# Designing a minibinder for a TipAS domain

The target is a TipAS antibiotic-recognition domain-containing protein from *Coprococcus hominis*.

Target sequence: MKKVLTPTLRNSLSGDAQNLVKRIQEYITQNLYTCTNKILRGLGKMYSGGGDITTNIDAYGGEGTAIFVANAIEIYCDNAE

Starting binder: LEELIRELENVIENAPDKESIKDALKKIARKIEEMQKKSGDESKKVFLILIQLNPILALMEFQDSVEKLKNAIKRLAKIVKKLQ

The two are predicted to dock like this:
Amino acid sequence: MKKVLTPTLRNSLSGDAQNLVKRIQEYITQNLYTCTNKILRGLGKMYSGGGDITTNIDAYGGEGTAIFVANAIEIYCDNAE
Amino acid sequence: LEELIRELENVIENAPDKESIKDALKKIARKIEEMQKKSGDESKKVFLILIQLNPILALMEFQDSVEKLKNAIKRLAKIVKKLQ
Repeated sequence: MKKVLTPTLRNSLSGDAQNLVKRIQEYITQNLYTCTNKILRGLGKMYSGGGDITTNIDAYGGEGTAIFVANAIEIYCDNAE
Repeated sequence: LEELIRELENVIENAPDKESIKDALKKIARKIEEMQKKSGDESKKVFLILIQLNPILALMEFQDSVEKLKNAIKRLAKIVKKLQ
């Protein structure tokens, strides 16, 4: 189950939101390909881009889920630099 | 799910370049979105497939190696087979 489906994370700066992003990156790295912070930023931009991807995530996780995750990813990647 | 697996495998075997892979994955993503809209018991499985396809689409903006892109798609196909 993907943690992006938890709409209870209301603050993208929170430790829980940052841990969620770390787990997402670890999952992709372990299961698909080595997910660098550059690639992770791109994924976040896809989530907040407003297209079908944003709509699908919000339909499953609740309104604002995609934007919340996208913001958390940006903060995570900014802190790692 | 059998149709999605076949399409992923077709991309692995037949797509000659990065642009062909990108086009094929976008088409697959649209099919998954339609399946999600029609969802009943399969909704969760279909969504899990979709959210794993998104990282592969993101990878394409940074990876030019067709081999590496196809390897990531192969791993996704393996995950989809487990969801059956």

Every structure and binding verdict here comes from computation, not from experiment.

## Helix 3 and the target's nonpolar patch

Is the N54I mutant predicted to bind better than the reference, the best design so far (for now, the starting binder)?

Prediction: No, comparable. Binder N54, in helix 3, rests against target M46, Y47 and I53. Isoleucine keeps these neighbors and adds target L43. A hydrocarbon side chain looks suited to this patch, yet the added contact brings no clear benefit, and the reference stays.

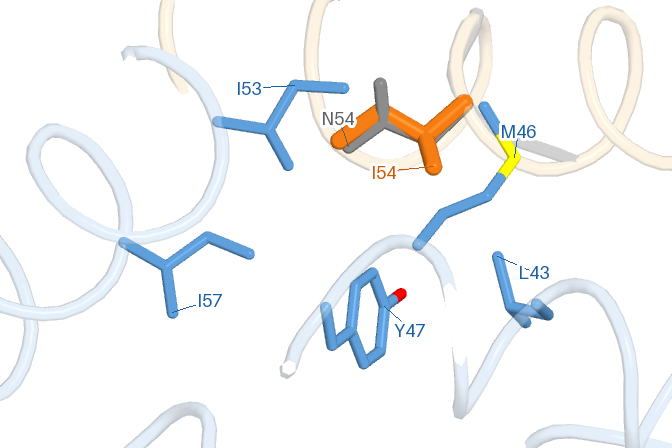
N54I beside target L43, M46, Y47, I53 and I57, with the old side chain gray, the new one orange and the target blue. Here and below, any dashes link polar atoms that lie close in one sampled model; some don't hold up in repeat predictions, and the text doesn't count them.

## Helices 3 and 4 around target Y27 to Y33

With R75E, is binding tightened or loosened?

Prediction: Loosened. From helix 4, binder R75 hydrogen-bonds to the backbone of target Q30 and N31 and lies against N31 and L32. Arginine can donate hydrogen bonds to backbone carbonyls, whereas the shorter, negative glutamate cannot. That may be why the mutant has no reliable modelled placement. R75 stays.

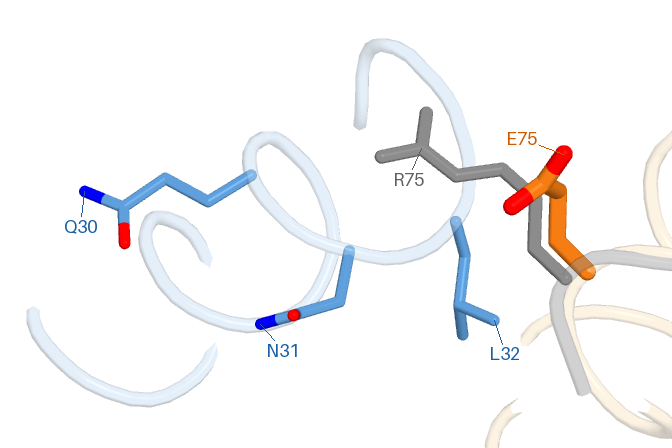
R75E with target Q30, N31 and L32.

Is the Q36R, I51E, R75Q mutant a gain, a loss or neutral for binding?

Prediction: A large loss. Binder Q36, in helix 2, only grazes target N56 and Y60, while I51, in helix 3, leans on target K2. Glutamate might pair with that lysine, and glutamine at 75 can still donate hydrogen bonds, but no dependable complex emerges. The swaps cannot be judged separately, and none is kept.

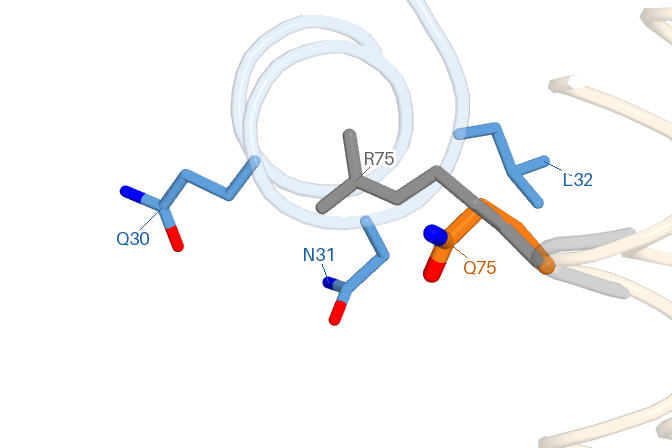
R75Q near target Q30, N31 and L32, with the mutant overlaid on the reference pose.

Is the A58D, F62L, R75L mutant predicted to be the better binder?

Prediction: No, far worse. In helix 3, binder A58 meets target L43, and F62 covers target K38 and I39. The swaps put a charge beside a leucine, remove an aromatic ring and take away the hydrogen-bond donors at 75. Any of these could explain the uncertain docking, and all are dropped.

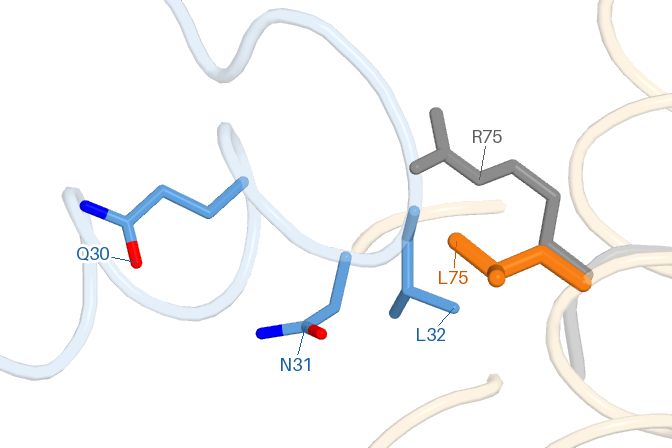
R75L by target Q30, N31 and L32, with the mutant superimposed on the reference pose.

Does Q52I tighten or loosen binding?

Prediction: Seemingly neither. Binder Q52, in helix 3, touches target Y27 and hydrogen-bonds to it. Isoleucine turns to target L32 instead, and binder K44 gains contact with target Y60. The new packing may offset the lost bond. The reference keeps Q52.

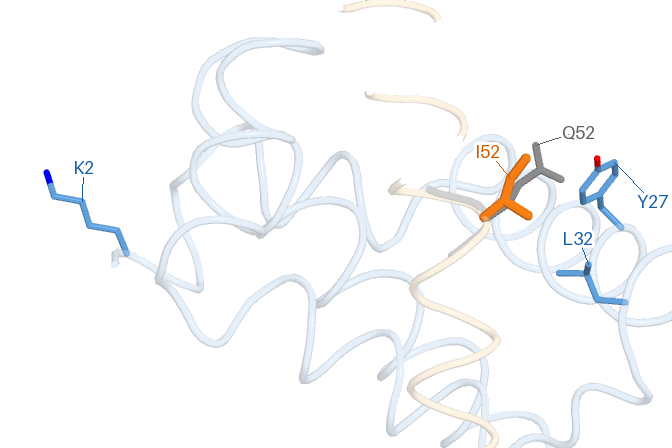
Q52I among target K2, Y27 and L32.

How should F62M, A72F and R75A together be labelled: gain, loss or neutral?

Prediction: A large loss, with no trustworthy bound arrangement. Binder A72, in helix 4, just brushes target L32 and Y33, so phenylalanine could either fill space or crowd them. Meanwhile, methionine replaces the ring against target K38 and I39, and alanine cannot make the bonds of R75. The cause is unresolved, and the reference stands.

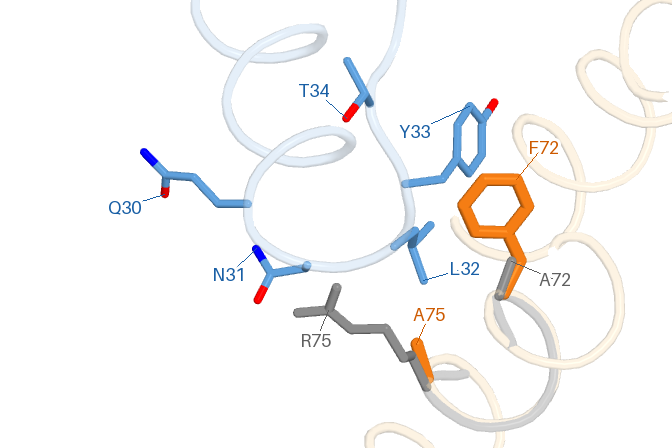
R75A and A72F near target Q30 to T34, with the mutant placed on the reference pose.

## The middle of helix 3 and neighboring helix 2

Do I51D, L57N and A58V make a better predicted binder?

Prediction: No, a far worse one. These helix 3 positions face target K2, M46 and L43, respectively. Aspartate and asparagine replace nonpolar side chains and are poorer helix formers, while valine adds bulk near L43. Weaker packing or a less stable helix could leave the binding mode unsettled, as it is here. The swaps are discarded.

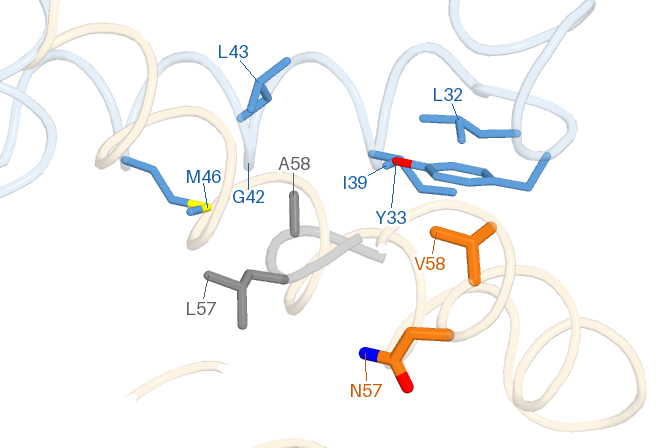
A58V and L57N near target I39, L43 and M46, with the mutant overlaid on the reference pose.

With P55A, is binding tightened or loosened?

Prediction: Tightened. Binder P55 sits within helix 3 against target I28, Y33 and L43, and its backbone hydrogen-bonds to Y33. Alanine keeps all this except the L43 contact. Elsewhere, binder Q36, L50 and I51 gain contact with target N56, I53 and I57, respectively, while binder N54 leaves target Y47 and binder L57 leaves target M46.

Proline lacks the backbone NH that a regular helix needs, so alanine may let the helix settle more comfortably. This mutant becomes the reference.

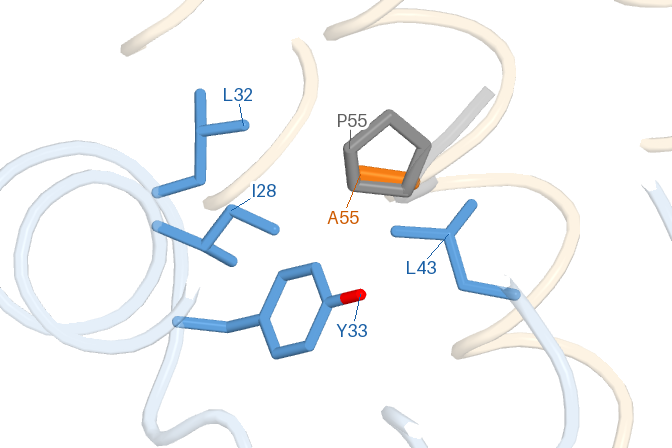
P55A against target I28, L32, Y33 and L43.

Is R30M with I56L a gain, a loss or neutral?

Prediction: A large loss, and the binder's placement becomes doubtful. Binder R30, in helix 2, has no consistent target partner, and I56, in helix 3, only skims target Y33. These sparse contacts do not explain the result. Neither swap is kept.

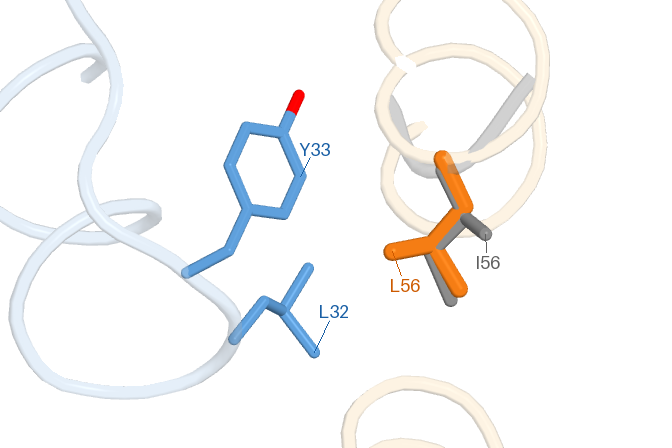
I56L near target L32 and Y33, with the mutant superimposed on the reference pose.

Is the K44R, N54Y mutant predicted to be the better binder?

Prediction: Yes, better. Binder position 44, in helix 3, stays positive and stays at the fringe of target Y60. At 54, asparagine touches target M46 and I53, whereas tyrosine lies against I53 and I57 and hydrogen-bonds to target N56. Binder E33 also bonds to N56 and eases off target D52, though binder Q36 and L50 lose their recent contacts.

Tyrosine combines a broad ring with a polar tip, which may offer what isoleucine could not, but its effect is not isolated from K44R. Both swaps enter the reference.

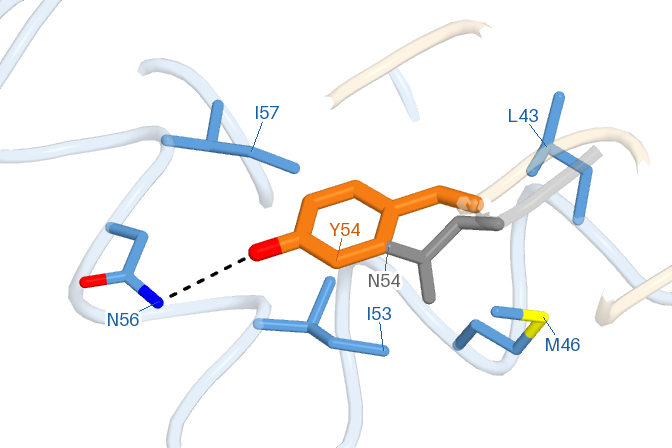
N54Y with target L43, M46, I53, N56 and I57.

Do E3D and Q36M tighten or loosen binding?

Prediction: They tighten it. Binder position 3, in helix 1, makes no regular target contact with either side chain. At 36, glutamine grazes target N56 and Y60, and the less polar methionine grazes only N56. The contacts give no clear reason for the gain. Both swaps carry forward.

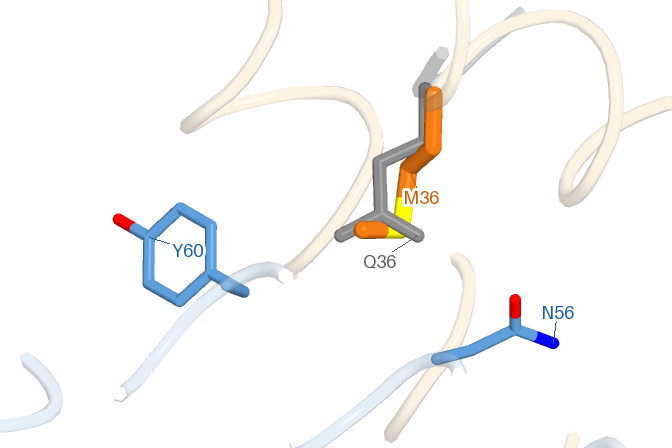
Q36M near target N56 and Y60.

## The flanks at target L32 and N56

Is F62M with R75V a gain, a loss or neutral?

Prediction: A large loss. Binder M62 still meets target K38 and I39, as phenylalanine does. In this reference, binder R75 lies along target N31 and L32 without steady backbone bonds, and the short valine reaches only L32. Lost reach is a plausible cause, though the missing ring may also matter. The reference is unchanged.

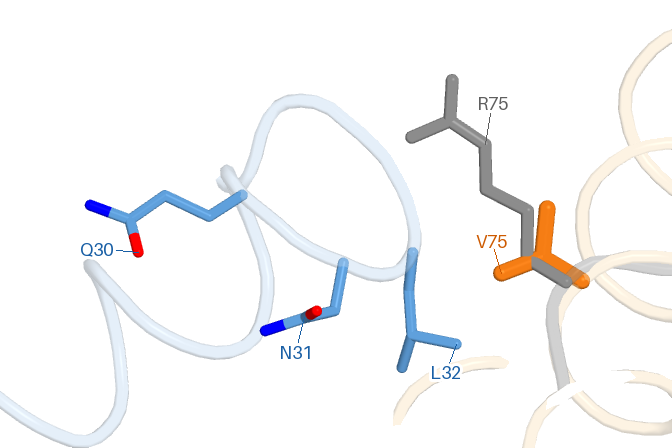
R75V beside target Q30, N31 and L32.

Is the E33A, L48I, I79V mutant predicted to bind better?

Prediction: Yes, better. Binder E33, in helix 2, hydrogen-bonds to target N56 but sits near the like-charged target D52. Alanine gives up the bond, keeps touching N56 and presumably relieves the repulsion. In helix 3, I48 reaches target Y27, where leucine has no steady partner. In helix 4, V79 settles against target N31, which isoleucine only brushes.

Binder K37 now bonds to N56, and binder M36 and L76 engage target Y60 and L32, respectively, while binder Q52 loses its bond to Y27. No swap can be credited alone, and all three join the reference.

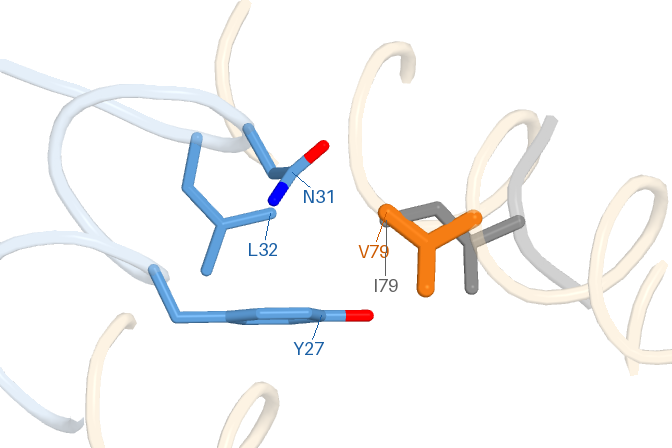
I79V with target Y27, N31 and L32.

With A33V, L59K and R75A, is binding tightened or loosened?

Prediction: Greatly loosened. Binder V33 still touches target N56, and K59, in helix 3, still touches target Y33, though it brings a charge to a leucine's place. Binder R75 bonds to the backbone of target Q30 and N31 in this reference, but alanine retains only contact with L32. The binder's K37 bond to N56 and L76 contact with L32 also vanish. Both flanks seem to suffer, and the mutant is set aside.

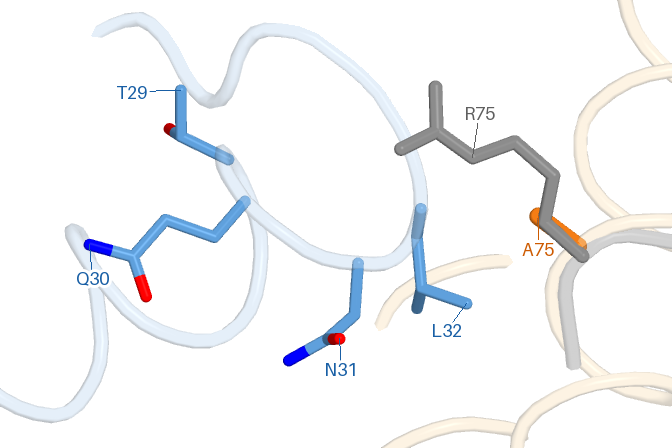
R75A near target T29, Q30, N31 and L32.

Is L76T a gain, a loss or neutral?

Prediction: A large loss. Binder L76, in helix 4, nestles against target L32. With the smaller, polar threonine, the binder shifts, and T76 hydrogen-bonds to target N56 instead. Binder I48 and V79 lose target Y27 and N31. Leucine probably helps hold the original arrangement, and it stays.

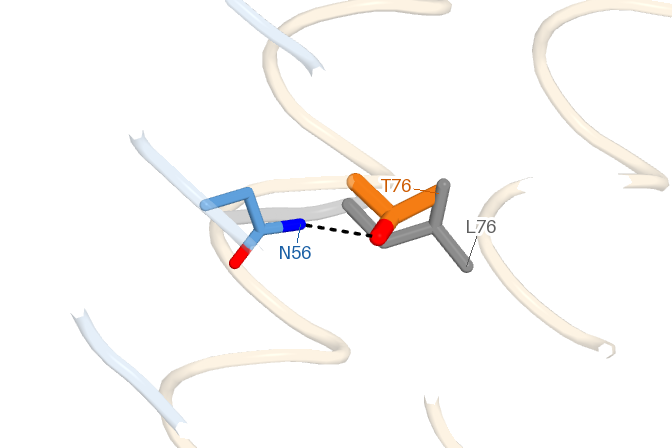
L76T and target N56, with the reference binder laid onto the mutant's pose.

## The turn between helices 2 and 3

Is the K38S mutant predicted to be the better binder?

Prediction: No, comparable. Binder K38, in helix 2, has no lasting target contact, nor does serine, which likely explains why removing the charge matters little. The reference keeps lysine.

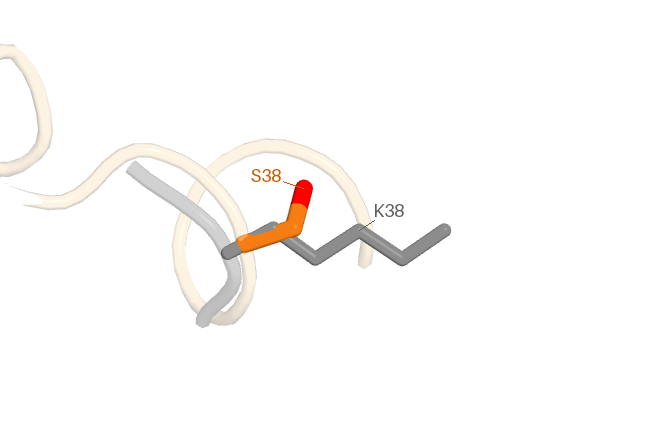
Binder swap K38S, with no target residue close enough to draw.

Do G40P and S43A tighten or loosen binding?

Prediction: They loosen it. Binder loop position 40 stays clear of the target, while A43, in helix 3, meets target Y60 more fully than serine does. Binder Q52 regains its bond to target Y27, but binder I48 loses that partner. Rigid proline may strain a turn suited to glycine, although neither swap is tested alone. Both are dropped.

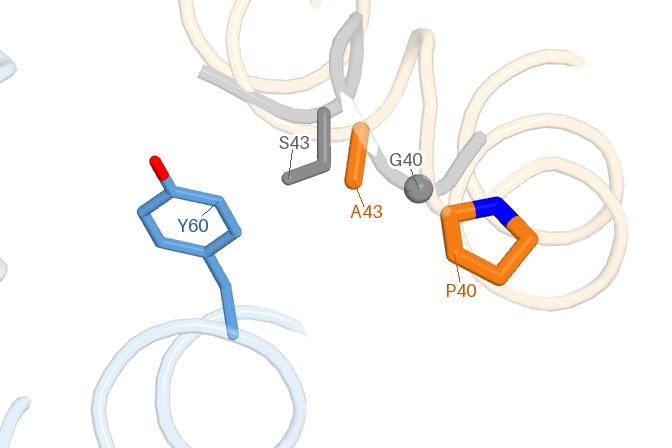
S43A and G40P, shown with target Y60.

## What the target wants

The best design carries E3D, E33A, Q36M, K44R, L48I, N54Y, P55A and I79V. It has a confidently modelled interface and is predicted to bind far better than the start.

Final binder: LEDLIRELENVIENAPDKESIKDALKKIARKIAEMMKKSGDESRKVFIILIQLYAILALMEFQDSVEKLKNAIKRLAKVVKKLQ

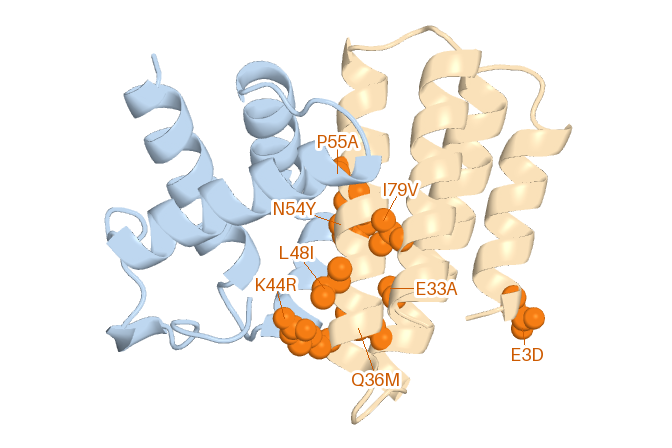
The final complex, with the target pale blue, the binder pale orange and changed side chains as orange spheres.

The predictions favor a largely nonpolar helix 3 with alanine rather than proline at 55, against target I28 and Y33. Binder F47 covers target I57 and Y60, A58 meets L43, L59 meets Y33, and F62 covers K38 and I39, though none of these is tested alone.

In helix 4, they favor long, hydrogen-bonding R75 at the target's Q30 and N31 backbone, and nonpolar L76 against target L32. Every mutant lacking either is predicted to bind worse.

Around target N56, the favored combinations supply hydrogen bonds from binder Y54 and K37, with a small, uncharged residue at 33. Binder positions 38 and 52 tolerate the swaps tried. The predictions argue against an acid at 75 or threonine at 76 and, less certainly, against charged or polar replacements at 51 and 57 to 59, or proline at 40.